# Reading a minibinder's interface with an acyl carrier protein

The starting design is a 78-residue helical minibinder that lays its second and fourth helices against its target, an acyl carrier protein from Paenibacillus.

Target sequence: MDNELKQKVIEIVMTVTKLEKTPAEQEILPIDSFASVAIIVKLEDDFSIMFDDKDLVLDNFLSIGSIVNMVTEKKSLVS

Starting design: SKRLEALEATPEDIRTMMIILREVLRTALDENHSLEESRAMLEKLFKDNGISPAITEVQLEALEVYYVILVLAHRARQ

The predicted pose of the binder on its target:
Amino acid sequence: MDNELKQKVIEIVMTVTKLEKTPAEQEILPIDSFASVAIIVKLEDDFSIMFDDKDLVLDNFLSIGSIVNMVTEKKSLVS
Amino acid sequence: SKRLEALEATPEDIRTMMIILREVLRTALDENHSLEESRAMLEKLFKDNGISPAITEVQLEALEVYYVILVLAHRARQ
Repeated sequence: MDNELKQKVIEIVMTVTKLEKTPAEQEILPIDSFASVAIIVKLEDDFSIMFDDKDLVLDNFLSIGSIVNMVTEKKSLVS
Repeated sequence: SKRLEALEATPEDIRTMMIILREVLRTALDENHSLEESRAMLEKLFKDNGISPAITEVQLEALEVYYVILVLAHRARQ
């Protein structure tokens, strides 16, 4: 797993959620659908990727680990 | 989500709201919409898709917060 990619995901999540402590990688984030979208848009901008409408499912963004997987998958398609 | 659940938003409504909200935030970034323009776009798209006014009010409150975090921060890097 790319540690630099994971660290960027953590920074985005902490910025949007305002959490004081980093969640564990598989921990379910205390976010609603709106927070999920804010994370999605920030990920798209920071990583220069685009998620499809089909990717906009809450289950894909429930944890740092899930987000890292989604970003990794989309980065491989863009390159 | 607790506020949306208390307002009885359906799973279909939630998905529709996510798609629209992404579009609103993307447009604000790409086309330099003001917060007021972004609010107007959200209101119109929610109305056109049958989202209740009560749910729309909750999402408008959230939009302002995330507009600051995403759009204003993005512009500061320009």

Binder M18, L21, L25, Y66 and L70 cover a hydrophobic patch that includes target F34, V37, A38, V41 and L56. Beside it, binder R22 and R26 pair with acidic target side chains. All structures here are modeled, and all effects on binding are predictions untested by experiment.

## R22W+Y66S

Q: Binder R22 forms salt bridges with target E44 and D53, while Y66 covers target V16, F34, A35 and A38. What happens with tryptophan and serine in their places?

A: The design ranks far worse than the start, and its placement on the target is uncertain. Losing both charge pairing and a broad aromatic surface is a plausible cause, though the effects cannot be separated.

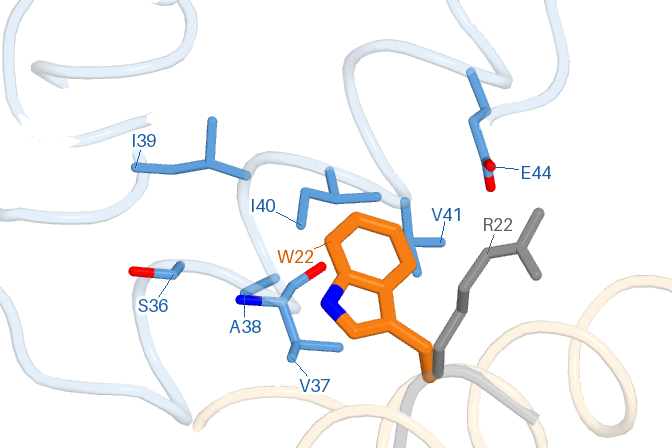
R22W, overlaid on the starting pose near target V37, V41 and E44, with the old side chain gray, the new one orange and target residues blue. Only one of the repeated predictions is pictured each time, with dashes for its possible hydrogen bonds; the discussion ignores those that don't recur across predictions.

## R15H+A73E

Q: Binder R15 hydrogen-bonds to the backbone of target D53, and A73 has no consistent partner. How do histidine and glutamate compare?

A: They rank better, and both enter the running best. H15 lies against target L56 and bonds to its backbone, while E73 finds no steady contact in this model. Binder M18 gains target V57, and binder R26 pairs with target D45. The shorter histidine may let helix 2 settle more snugly, but neither mutation is tested alone.

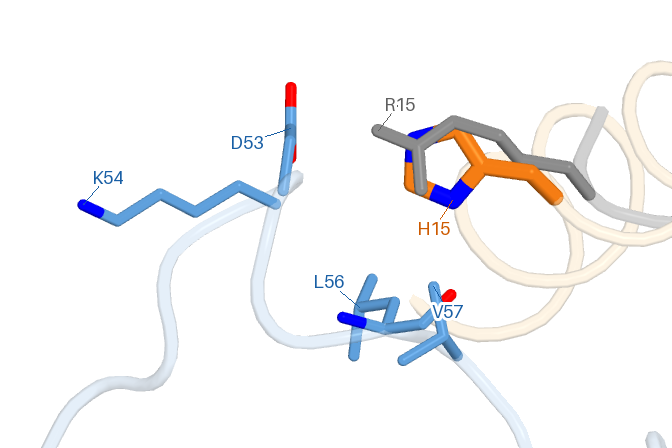
R15H beside target D53, K54, L56 and V57.

## E8G+L21E

Q: Binder E8 sits in a loop without a regular target contact, and L21 touches target F34 and V37. What do glycine and glutamate do here?

A: The pair ranks better and is carried forward in the new running best. E21 keeps the same neighbors, probably through its side-chain carbons. Binder Q59 gains a hydrogen bond to target S33, and binder L25 reaches target V37. The contacts do not reveal which mutation helps.

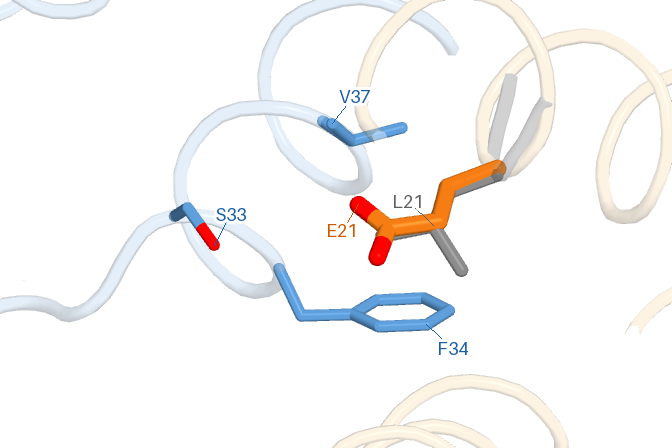
L21E beside target S33, F34 and V37.

## H15K+E21L

Q: Binder H15 touches target K54 and L56, bonding to the latter's backbone, and E21 meets target F34 and V37. What if 15 becomes lysine and 21 returns to leucine?

A: This ranks worse than the running best. K15 only grazes the target and lacks the backbone bond, while L21 keeps its position's partners. Flexible lysine may hold this target loop less well than histidine.

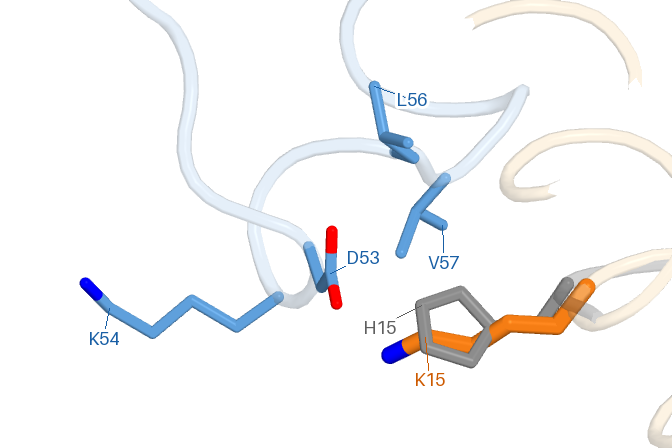
H15K near target D53, K54 and L56.

## R26H+Q59Y

Q: Binder R26 forms salt bridges with target E44 and D45, while Q59 bonds to target S33 and touches F34. How do histidine and tyrosine fare?

A: They rank worse. H26 touches target V41 and hydrogen-bonds to E44, but the salt bridges disappear. Y59 keeps target F34 without the S33 bond. Both polar losses probably contribute, since a mostly neutral histidine offers an acidic patch less than arginine does.

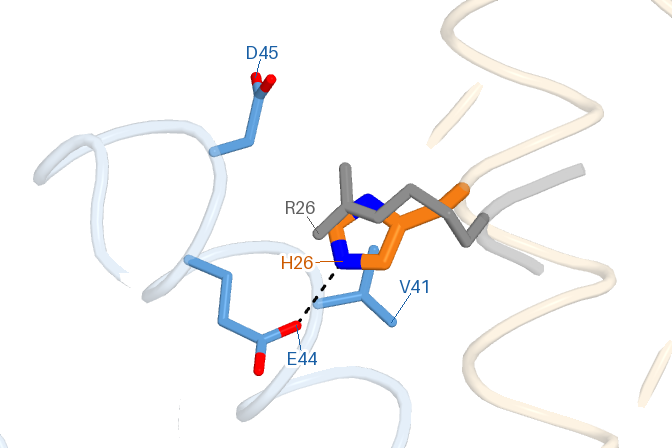
R26H with target V41, E44 and D45.

## H15L+M18I

Q: Binder H15 bonds to the backbone of target L56, and M18 nestles among target V37, L56, V57 and L58. What follows from leucine and isoleucine?

A: The result is a worse rank. L15 only brushes target L56, and its side chain cannot hydrogen-bond. I18 misses target V57, and binder R22 loses its bridge to target D53. Reach and polarity appear to matter here alongside hydrophobicity.

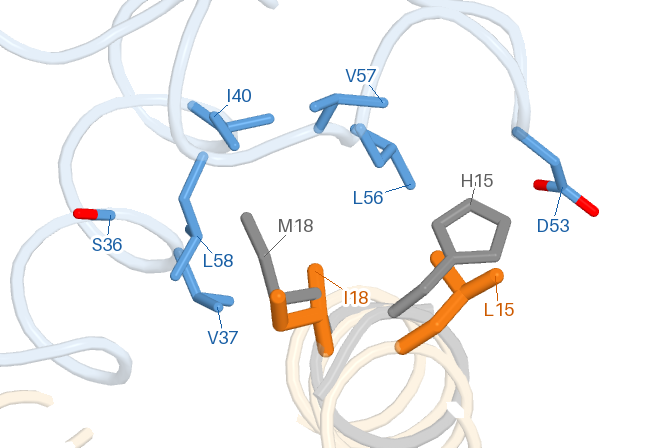
H15L+M18I among target V37, D53, L56, V57 and L58.

## I19K+Q59L

Q: Binder I19 rests against target D53 and L56, and Q59 contacts target S33 and F34. Where does a design with lysine and leucine land?

A: It ranks worse. K19 keeps the same neighbors without forming a salt bridge. L59 retains target F34 but cannot bond to S33, and binder L25 slips from target V37 and V41. The added charge seems to bring nothing that offsets these losses.

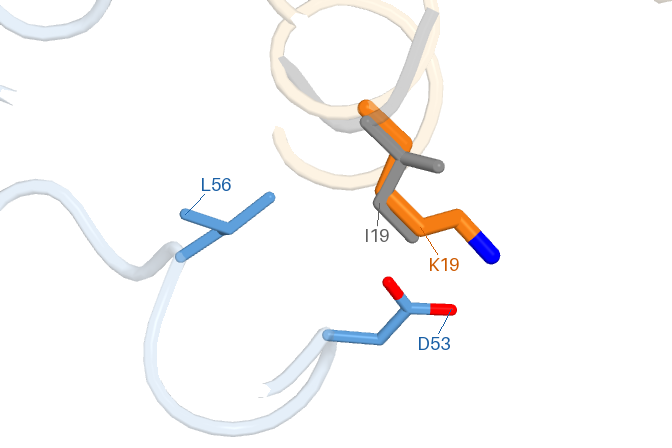
I19K next to target D53 and L56.

## M18Q+E21L

Q: Binder M18 spans target V37 and the L56 to L58 loop, while E21 adjoins target F34 and V37. What is the effect of glutamine and leucine?

A: The design ranks far worse. Q18 bonds to the backbones of target S33 and L56 but leaves V57 and L58, and binder H15 loses target L56. L21 keeps the same partners. The new bonds probably fail to repay the cost of placing an amide among hydrophobic groups.

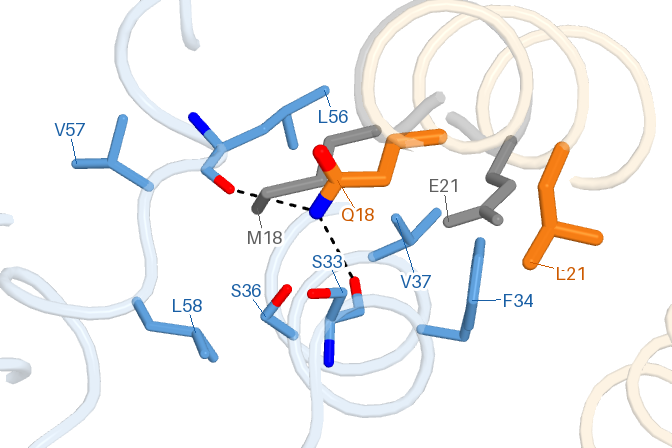
M18Q+E21L with target S33, F34, V37 and L56.

## M18F+L70Y

Q: Binder M18 fits between target V37 and the L56 loop, and L70 covers target A38 and V41. What happens when both become aromatic?

A: A far worse rank follows. F18 keeps methionine's partners and adds target S36 and I40. Y70 trades target V41 for K42, bonding to its backbone. Binder I14, R22 and L25 lose contacts with target L58, D53 and F34 respectively, suggesting that the bulky rings disturb the surrounding fit.

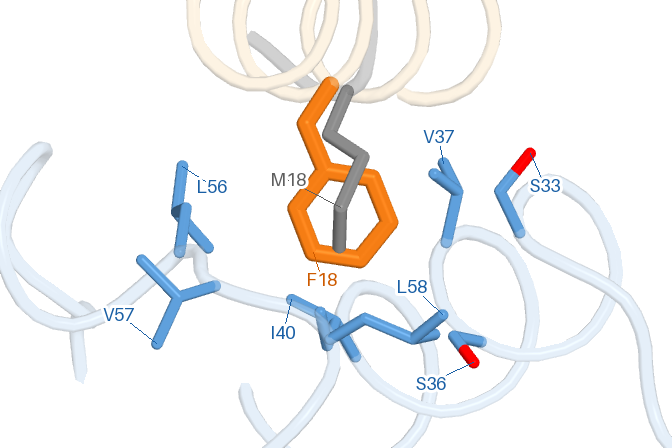
M18F among target S36, V37, I40 and L56.

## I19V+L25Y

Q: Binder I19 touches target D53 and L56, while L25 sits amid target F34, V37, A38 and V41. How do valine and tyrosine compare?

A: Together they rank far worse. V19 retains its neighbors, and Y25 loses only target A38. Tyrosine may be too large or polar for this spot, though the modest contact changes do not explain so large a drop.

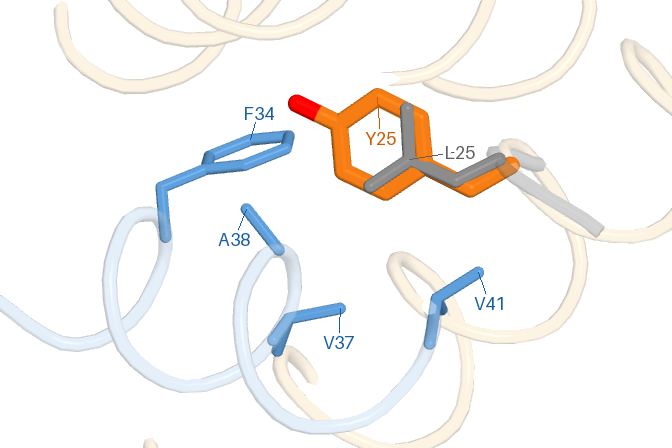
L25Y against target F34, V37, A38 and V41.

## R22P+L29P

Q: Binder R22 bridges target E44 and D53 and bonds to the backbone of F51, while L29 skims target V41 and D45. What does proline at both positions do?

A: It makes the design rank far worse, with no reliable bound arrangement. Proline lacks the backbone hydrogen a helix needs, so these mutations likely disrupt helix 2 as well as removing arginine's interactions.

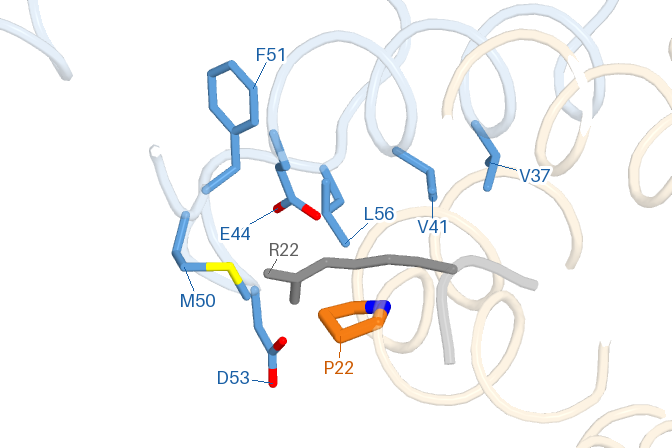
R22P, overlaid on the earlier design's pose near target E44, F51 and D53.

## M18K+L29R

Q: Binder M18 contacts target V37 and L56 through L58, and L29 lies just within reach of target V41 and D45. How does positive charge at both sites fare?

A: This design ranks worse. Binder K18 hydrogen-bonds to target S36, N60 and the L56 backbone, but gives up V57 and L58. R29 meets target D45 without a salt bridge. Binder H15 also shifts off target L56, so an altered fit along that loop may be responsible.

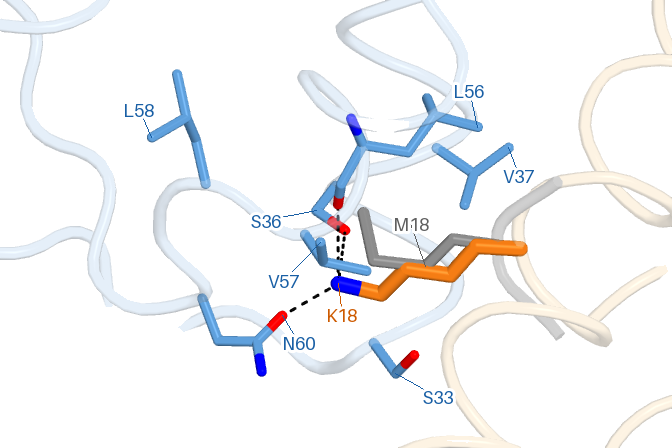
M18K near target S36, V37, L56 and N60.

## H15W+M18L

Q: Binder H15 and M18 both touch target L56, with M18 also reaching target V37, V57 and L58. What changes with tryptophan and leucine?

A: The pair ranks worse. W15 preserves the backbone bond to target L56 and leans on D53, but L18 reaches only target V37 and L58. Binder Q59 loses its bond to target S33. Branched leucine may fill the space less well than flexible methionine.

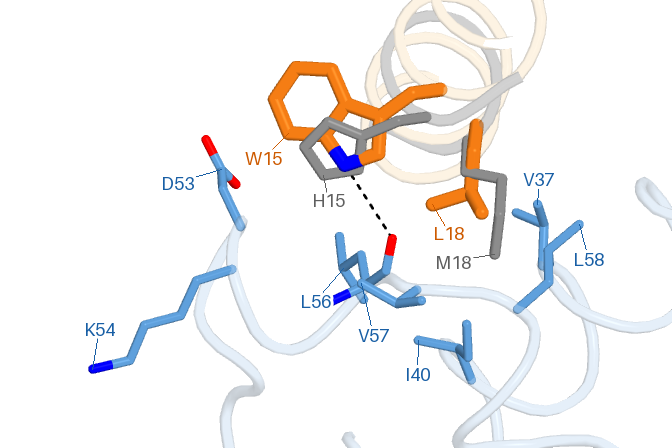
H15W+M18L with target V37, D53, L56 and L58.

## E21I+R22Y

Q: Binder E21 lies against target F34 and V37, and R22 pairs with target E44 and D53. Where do isoleucine and tyrosine leave the design?

A: It ranks worse. I21 keeps the same partners. Y22 touches target V37, I40, V41 and L56 and hydrogen-bonds to E44, but lacks arginine's salt bridges and its bond to target F51. The extra hydrophobic contact seems an incomplete substitute.

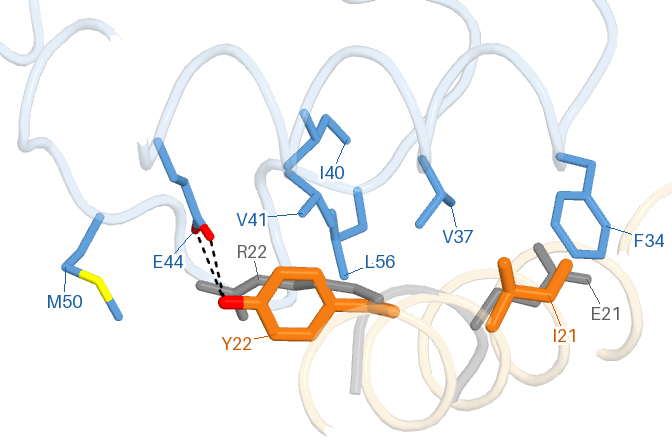
E21I+R22Y beside target F34, V37, I40 and E44.

## R26L+L70F

Q: Binder R26 pairs with target E44 and D45, and L70 rests on target A38 and V41. What comes of leucine and phenylalanine?

A: The combination ranks far worse. L26 touches only target V41, F70 makes glancing contact with target A38 and K42, and binder R22 loses its bridge to target D53. Lost charge pairing and a poorer fit on helix 4 probably add up.

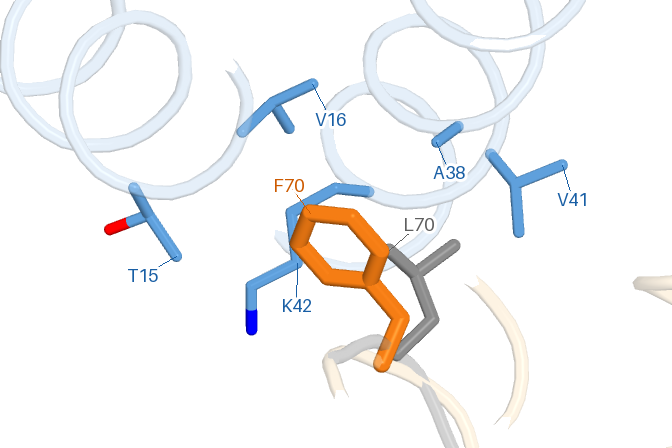
L70F near target A38, V41 and K42.

## Q59F+Y66L

Q: Binder Q59 bonds to target S33 and touches F34, while Y66 spreads over target V16, F34, A35 and A38. How do phenylalanine and leucine perform?

A: They rank far worse. F59 keeps target F34 but not the S33 bond, and L66 no longer reaches target V16 or A35. A ring at 59 apparently cannot make up for the missing bond and reduced coverage.

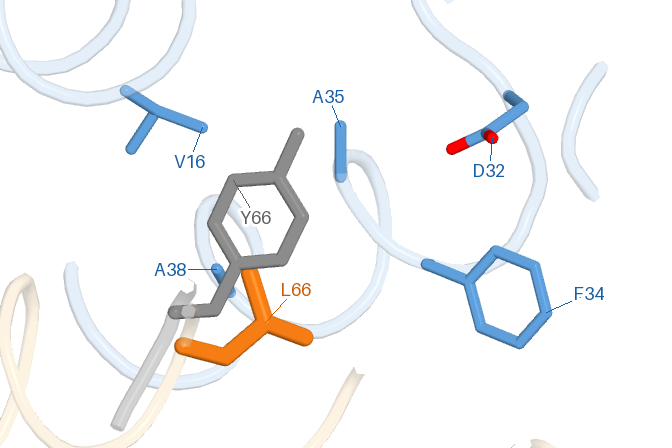
Y66L with target V16, F34, A35 and A38.

## The overall best and what this target wants

The best design is E8G+R15H+L21E+A73E, which ranks far better than the start and has a confidently predicted interface. In its model, binder E73 forms a salt bridge with target K18.

Final design: SKRLEALGATPEDIHTMMIIEREVLRTALDENHSLEESRAMLEKLFKDNGISPAITEVQLEALEVYYVILVLEHRARQ

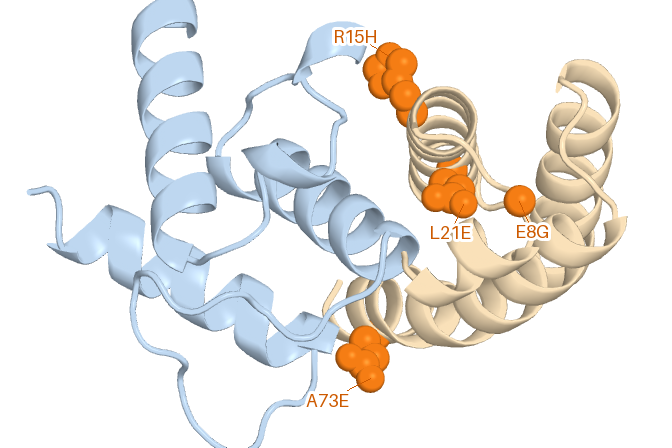
The final complex, with the target pale blue, the binder pale orange and side chains that differ from the start as orange spheres.

Because mutations come in pairs, preferences at single positions are inferences. The predictions favor a closely fitted hydrophobic center: flexible methionine at binder 18 between target V37 and the L56 loop, leucines at binder 25 and 70 over target A38 and V41, and a broad aromatic at binder 66 spanning target V16 and F34.

Around that center, they favor specific polar partners: arginines at binder 22 and 26 for target E44, D45 and D53, histidine at binder 15 for the target L56 backbone, and glutamine at binder 59 for target S33. Glutamate is accommodated at binder 21 despite its hydrophobic neighbors.

They disfavor designs with prolines in helix 2, bulky rings at binder 18, 25 or 70, polar or branched replacements for binder M18, or the loss of either central arginine. New contacts alone do not earn a better rank, so each is best weighed against what the rest of the interface gives up.